# Side-chain requirements of a minibinder against a Lactobacillaceae single-stranded DNA-binding protein

A site that mixes hydrophobic and charged residues poses a double problem: a binder must cover the nonpolar groups while leaving the charges either paired or exposed to water. The site examined here, on a single-stranded DNA-binding protein from Lactobacillaceae, comprised strands, loops and an aspartate-rich C-terminal tail.

Target sequence: MINIVALTGRLTKDIELRYTANGSAVSSFTLAVNRQFTNRNGDREADFINCVIWRKAAENLAKYTHKGSLIGLDGRVQTRTYENSEGKRMYITEIVVNNFSLLEPKPKGQGDPDVTDNDLPF

Starting binder sequence: SEKFRRQAIEIIREAKVALPVLVRLYRKYKKQSKSSSEAALIARMVKAAIEQNLAELEKAARQVGDPKRLRRALRIIRAVEKIIAQ

Predicted starting complex, target first:
């Protein structure tokens, strides 16, 4: 069954890691994805996409990025439920990240942010 | 004009992070397409997304007007076109 998504966007805040009882790293984050088209004012509107990332990929994302970092990712769509403050059952659609890429492979706060040695032809 | 040029630079950056993701997916599903019709469909869909990203990259690079950015963009485009033509 086909379930695949690829997104390019910017982190809305720094990645915050949490750990499960088994020691697995996890983070829930929001990706701001610019739309292809501009609105009537000439601005590109964004979609804010809920994402979750696990284990080594989560640790690497936190290490190499900061608020505003541009990333590409691939993953799958998943839904989960939670109960809001009024006791109402709510549904969340989120992207479970499989892989990500970034222009700046160095740890957060290190290196020149405009440096990219990944202009290589793949 | 300044806003327009800045948007074109951002589009170039978006393509540079998108293309590695899409090329990896294309190679994965192209390889699997020999034994899976679902994988063949995914590979075709990913190829179309790659082609769209290459067109946007070229348009944005020409719009910035920086010869070095354009040369680098065309090098990327040629390399990716070679990958997806196989």
């Amino acid at each position: 069954m086909i379930n695949i998504v690829a997104l390019t966007g910017r982190l809305t805040k720094d990645i915050e890691l949490r750990y499960t009882a088994n020691g697995s790293a996890v983070s829930s984050f929001t990706l701001a994805v610019n739309r292809q088209f501009t609105n009537r004012n000439g601005d590109r509107e964004a979609d804010f996409i809920n994402c979750v990332i696990w284990r080594k990929a989560a640790e690497n994302l936190a290490k190499y990025t900061h608020k505003g970092s541009l990333i590409g990712l691939d993953g799958r769509v998943q839904t989960r439920t939670y109960e809001n403050s009024e006791g109402k059952r709510m549904y969340i659609t989120e992207i479970v990240v499989n892989n990500f890429s970034l222009l700046e492979p160095k740890p957060k706060g290190q290196g020149d942010p405009d440096v990219t040695d990944n202009d290589l032809p793949f | 004009s300044e806003k327009f040029r800045r948007q074109a630079i951002e589009i170039i950056r978006e393509a540079k992070v998108a293309l590695p993701v899409l090329v990896r997916l294309y190679r994965k599903y192209k390889k699997q397409s020999k034994s899976s019709s679902e994988a063949a469909l995914i590979a075709r869909m990913v190829k179309a997304a790659i082609e769209q990203n290459l067109a946007e990259l070229e348009k944005a690079a020409r719009q910035v007007g920086d010869p070095k950015r354009l040369r680098r963009a065309l090098r990327i485009i040629r390399a990716v076109e070679k990958i997806i033509a196989q």

The starting design, a helical minibinder of 86 residues, had no reliable modelled pose. All structures and binding effects described here were computed, and would have to be confirmed by experiment. Each variant was built on the running best and compared with it, and mutations always refer to the binder.

## 1. E10L/V23I/L41F

E10L/V23I/L41F was predicted to impair binding. It removed a charge from helix 1 and enlarged a hydrophobic side chain in each of helices 1 and 2. Neither design docked convincingly, so contacts could not explain the decrease. The starting design remained the running best.

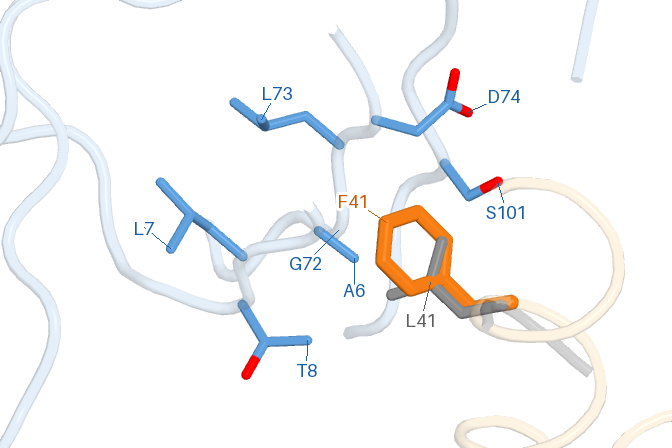
L41F near target Ala6, Leu73 and Asp74, with the old binder laid onto the new pose, the old side chain gray, the new one orange and target residues blue. Only one of the repeated predictions is pictured each time, with dashes for its possible hydrogen bonds; the description keeps to bonds found in a majority of the models.

## 2. Y29F

Y29F left predicted affinity essentially unchanged. Removing this hydroxyl from helix 1 left the pose unresolved, and the mutation was not kept.

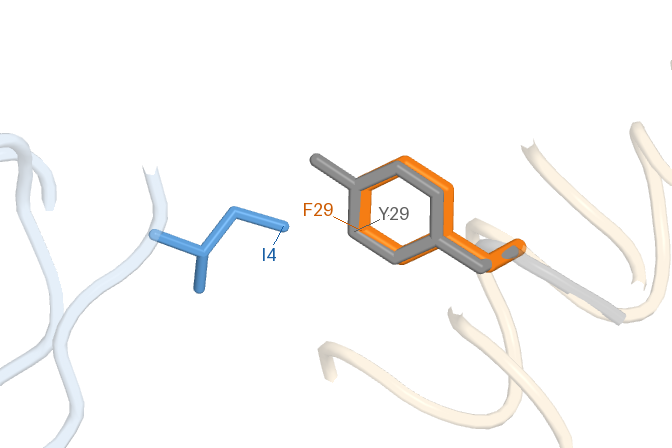
Y29F with target Ile4.

## 3. E14Q/V21Y/Q52N

With E14Q/V21Y/Q52N, predicted affinity fell. Helix 1 lost a charge and gained a bulky ring, while an amide side chain in helix 2 was shortened. Without a dependable pose, the cause could not be located, and the variant was discarded.

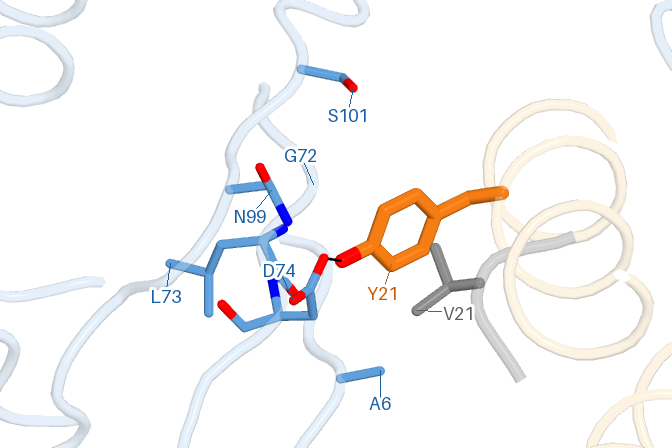
V21Y with target Gly72, Leu73 and Asp74.

## 4. R13K

R13K was predicted to be harmless but brought no gain. The exchange preserved a positive charge in helix 1, the pose stayed uncertain, and the starting design was retained.

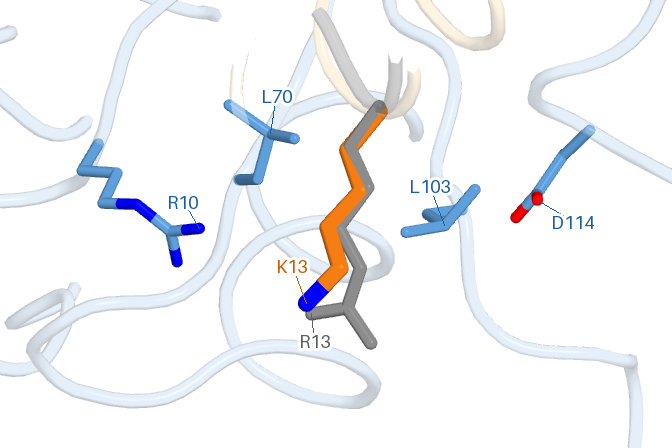
R13K with target Arg10, Leu70 and Leu103.

## 5. A73E

A73E was predicted to improve binding and became the running best. A defined pose now emerged, although the new glutamate in helix 3 lay close to target Asp117. Like charges normally repel, so this contact did not explain the gain.

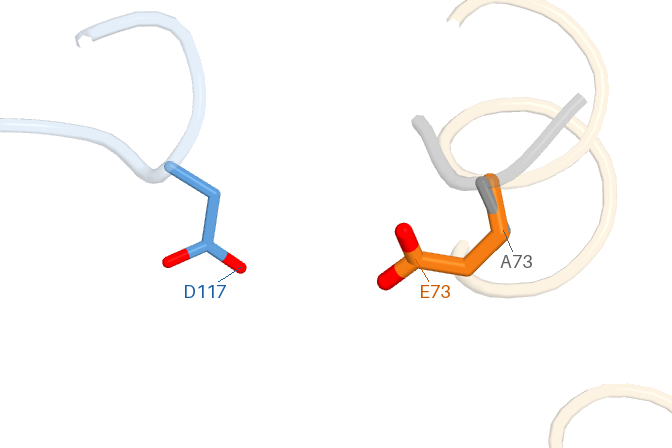
A73E with target Asp117.

## 6. E10M

Predicted affinity decreased with E10M. Binder Glu10 in helix 1 had formed a salt bridge with target Arg10, which neutral methionine cannot do, and the variant had no reliable pose. The ion pair probably helped to position the helix, and glutamate was retained.

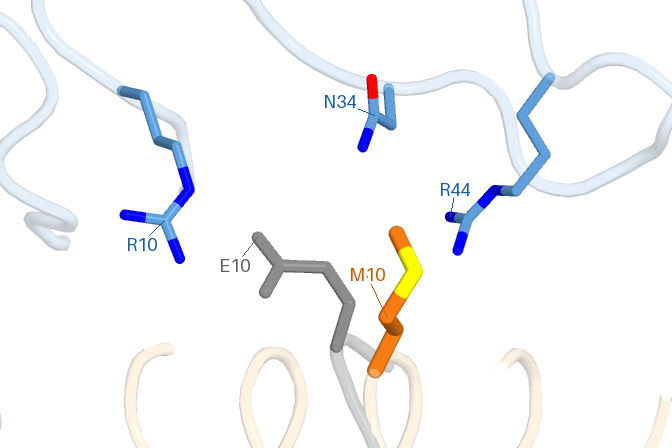
E10M with target Arg10, Asn34 and Arg44.

## 7. P20L

P20L was predicted to strengthen binding greatly and was carried forward. Binder Pro20 in helix 1 had rested against target Leu120, Pro121 and Phe122. Leucine kept the first two partners and reached target Ser101 and Leu103, linking the tail to the neighbouring surface. Binder Arg24 gained a hydrogen bond to target Ser101, and binder Leu25 met target Ile4, although the contacts of binder Val21 with target Asp74 and binder Ile42 with target Ile4 were lost. Leucine plausibly fitted the site better while also restoring the backbone NH that proline denies a helix.

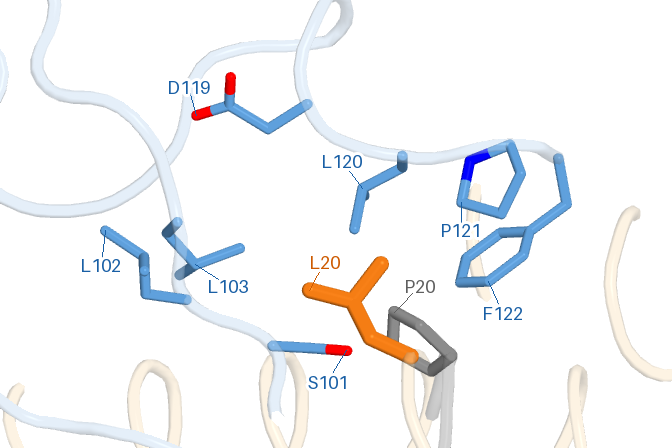
P20L with target Ser101, Leu103, Leu120, Pro121 and Phe122.

## 8. V21A/L25M

V21A/L25M was predicted to weaken binding severely and was dropped. In helix 1, binder Val21 had lain against target Gly72 and Leu73, and binder Leu25 against target Ile4 and Asp74. No credible pose survived. A smaller alanine and a more flexible methionine may have loosened this packing, but their effects could not be separated.

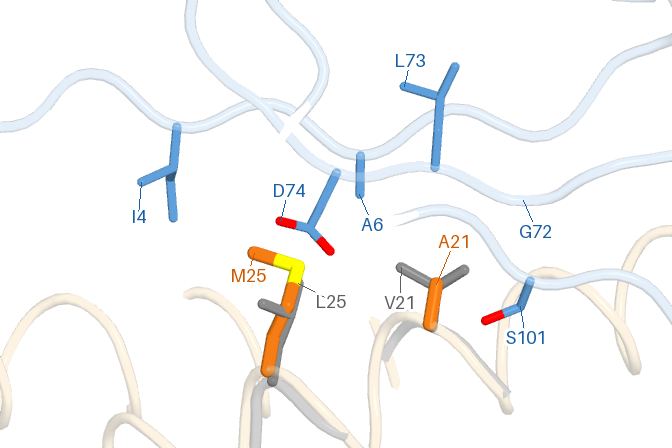
V21A/L25M with target Ile4, Gly72, Leu73 and Asp74.

## 9. V21N/I83G

Predicted affinity fell with V21N/I83G, which was not kept. Binder Asn21 still touched target Leu73 and hydrogen-bonded to its backbone, but no longer covered target Gly72. Glycine at position 83 in helix 3 gave up isoleucine's contact with target Phe122. Binder Leu25 and Ile76 also lost hydrophobic contacts, while binder Glu56 reached target Gln36. The polar gains apparently did not repay the lost packing.

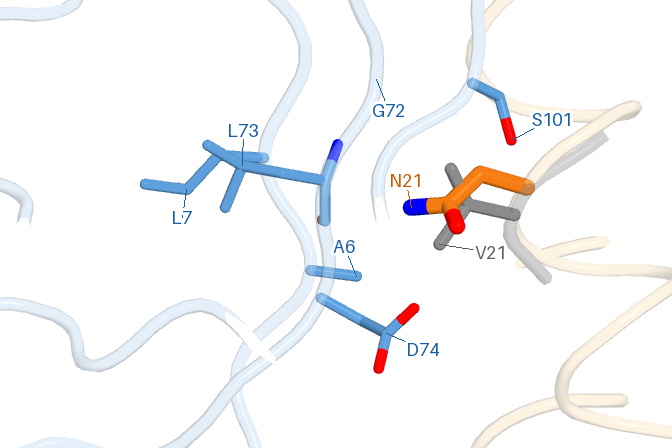
V21N with target Gly72, Leu73 and Asp74.

## 10. E14D/K28M

E14D/K28M caused a steep fall in predicted affinity and was rejected. Binder Glu14 in helix 1 had packed against target Thr8, hydrogen-bonded to Asn34 and formed a salt bridge with Arg44, whereas binder Lys28 had only grazed target Asn98. The variant lacked a reliable pose. Aspartate may have been too short for this network, although E14D was not tested alone.

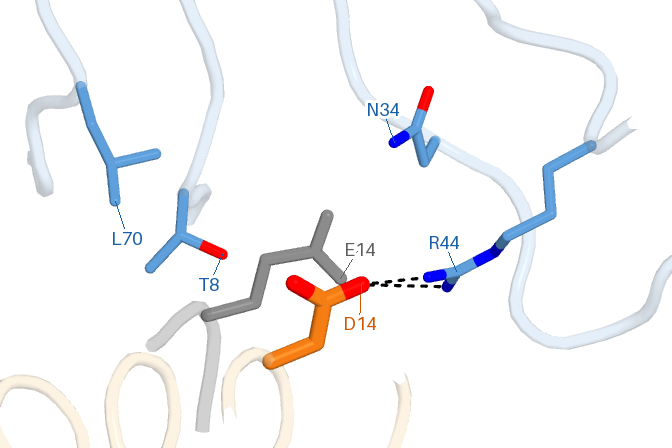
E14D with target Thr8, Asn34 and Arg44.

## 11. R75K/I76F/I83M

R75K/I76F/I83M was predicted to be harmful and was set aside. In helix 3, binder Arg75 had brushed target Asp117, binder Ile76 had contacted target Leu120 and Phe122, and binder Ile83 had also met that phenylalanine. None of the replacements held a steady contact, suggesting a poorer fit to the tail, which a new contact between binder Val21 and target Asp74 did not offset.

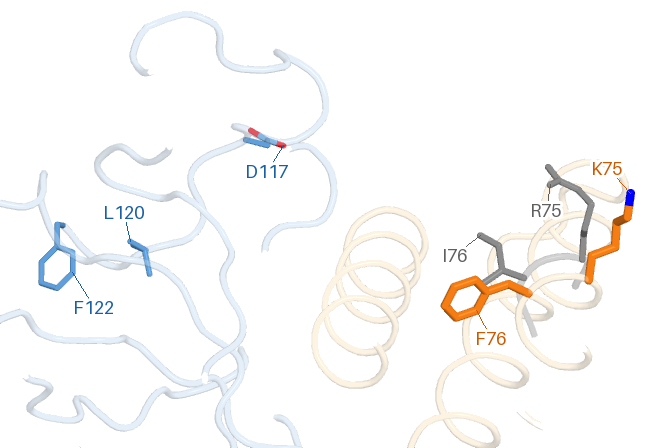
I76F and R75K with target Asp117, Leu120 and Phe122.

## 12. Q7M/L70V/A79E

Predicted affinity rose with Q7M/L70V/A79E, the new running best. At position 7 in helix 1, methionine traded glutamine's hydrogen bond to the target Gly42 backbone for packing against target Thr38 and Arg44. In helix 3, binder Glu79 lay against target Phe122, which alanine had scarcely reached, while position 70 made no lasting contact before or after. Binder Lys16 also met target Leu120. The added packing may explain the gain, but no single mutation could be credited.

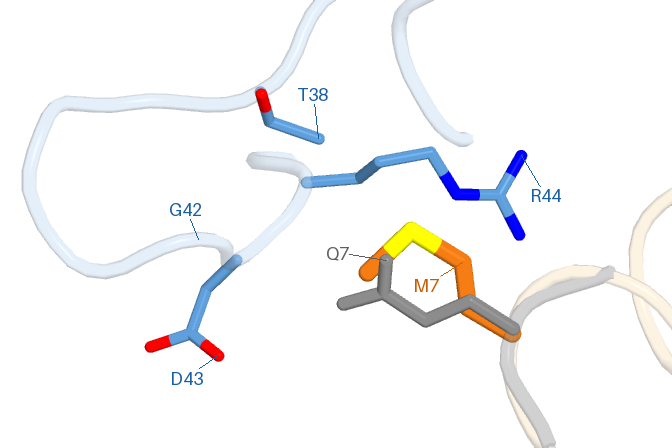
Q7M with target Thr38, Gly42 and Arg44.

## 13. A15Q/E51K

A15Q/E51K made no appreciable difference to predicted affinity and was not adopted. Binder Gln15 in helix 1 just reached target Gln36, and position 51 in helix 2 stayed out of contact. Binder Ile42 replaced Leu25 against target Ile4, and binder Ile76 lost target Phe122. Both mutated positions appeared peripheral.

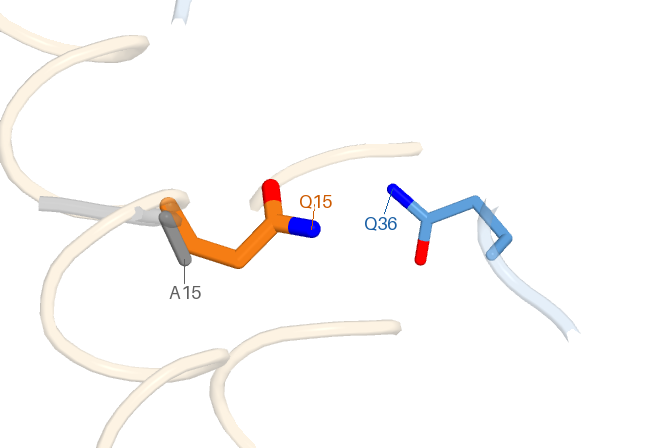
A15Q with target Gln36.

## 14. L20F

L20F was predicted to impair binding severely, and leucine was retained. Binder Phe20 kept the contacts with target Ser101 and Pro121 but lost Leu120, and binder Glu79 parted from target Phe122. New contacts of binder Arg13 with target Pro113 and Val115, and a salt bridge between binder Arg69 and target Asp114, did not compensate. The rigid ring probably displaced the tail from its better arrangement.

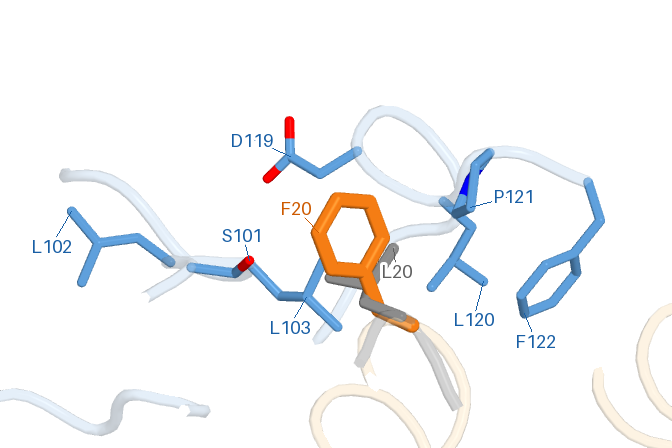
L20F with target Ser101, Leu120, Pro121 and Phe122.

## 15. L25I

Predicted affinity decreased with L25I, so it was discarded. Leucine had spanned target Ile4 and Asp74, whereas isoleucine touched only Asp74. Branching nearer the backbone may have shortened its reach and suited the helix less well.

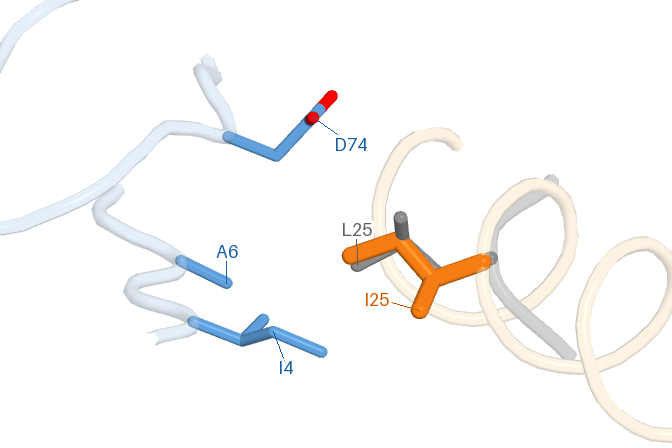
L25I with target Ile4, Ala6 and Asp74.

## 16. R13K/A18L

R13K/A18L was predicted to be helpful and became the running best. Binder Lys13, like the arginine before it, lay near the like-charged target Arg10. Binder Leu18 in helix 1 extended alanine's faint contact with target Thr8 to Ala6. Binder Val21 gained target Asp74, and binder Ile42 took over target Ile4 from Leu25. R13K had been neutral in variant 4, which pointed tentatively to A18L, but that earlier background had lacked a defined pose.

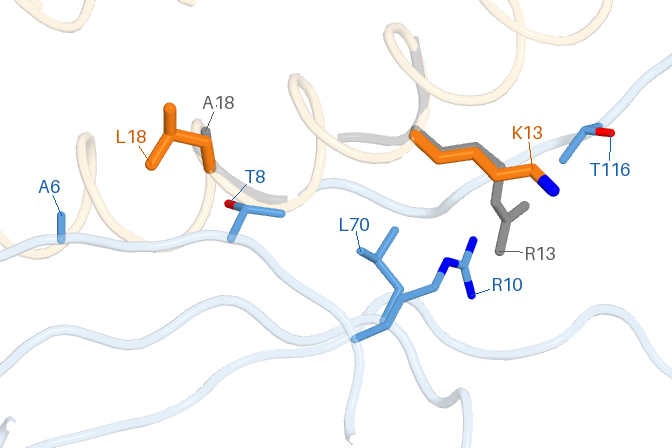
R13K/A18L with target Ala6, Thr8 and Arg10.

## 17. K16R/L41K/I76E

Predicted affinity increased with K16R/L41K/I76E, which was kept. Binder Arg16 in helix 1 preserved lysine's packing against target Leu103 and Leu120, adding a salt bridge to Asp117 and a hydrogen bond to the Asn118 backbone. Binder Lys41 touched target Ile2, as leucine had. Binder Glu76 retained isoleucine's contact with target Leu120 and hydrogen-bonded to its backbone, despite lying near Asp119. Binder Leu19 lost target Phe122. Together, the new polar bonds to the tail plausibly outweighed these costs.

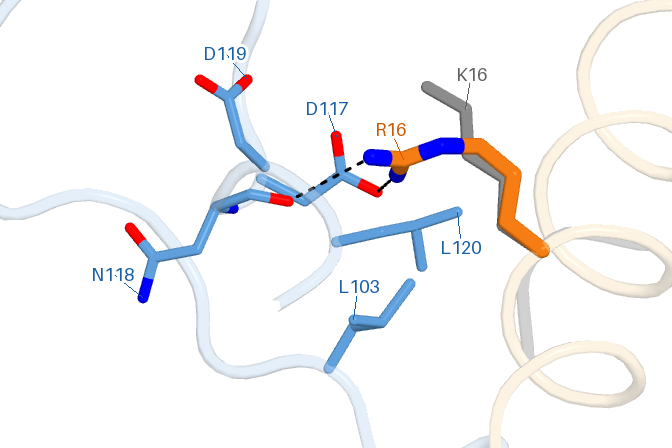
K16R with target Leu103, Asp117, Asn118 and Leu120.

## The final design and what the target favors

Variant 17 was the overall best, with a confidently modelled interface and far higher predicted affinity than the start. It combined Q7M/R13K/K16R/A18L/P20L/L41K/L70V/A73E/I76E/A79E.

Final binder sequence: SEKFRRMAIEIIKEARVLLLVLVRLYRKYKKQSKSSSEAAKIARMVKAAIEQNLAELEKAARQVGDPKRVRRELREIREVEKIIAQ

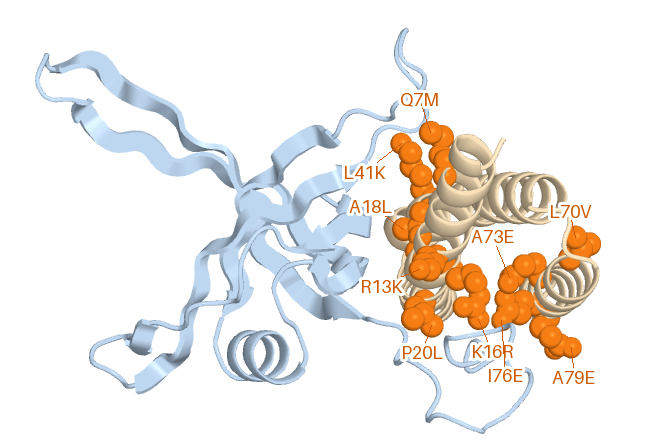
The final complex, with the target pale blue, the binder pale orange and side chains that differ from the start as orange spheres.

The predictions favored an interface carried by helix 1, with an aliphatic centre. The clearest preferences were leucine at binder position 20, between target Ser101, Leu120 and Pro121, and leucine at 25, beside target Asp74. Binder Val21 covered target Gly72 to Asp74, although its replacements were tested only in combination. Binder Val23, Val80 and Ile83 surrounded target Phe122, and helix 2 covered target Ile2 and Ile4.

Around this centre, the models favored long, complementary charged side chains: binder Glu10 for target Arg10, Glu14 for target Arg44, Arg24 for target Asp74, and Arg16 for target Asp117. Glutamates at binder positions 73, 76 and 79 arrived in variants with higher predicted affinity, so the acidic tail did not exclude nearby acids.

The predictions argued against proline or phenylalanine at binder position 20, isoleucine at 25 and methionine at 10. With less certainty, because the mutations came in groups, they also disfavored shortening or neutralizing Glu14, replacing Val21 with a smaller, polar or aromatic residue, and giving up the packing of Ile83 against the target's tail.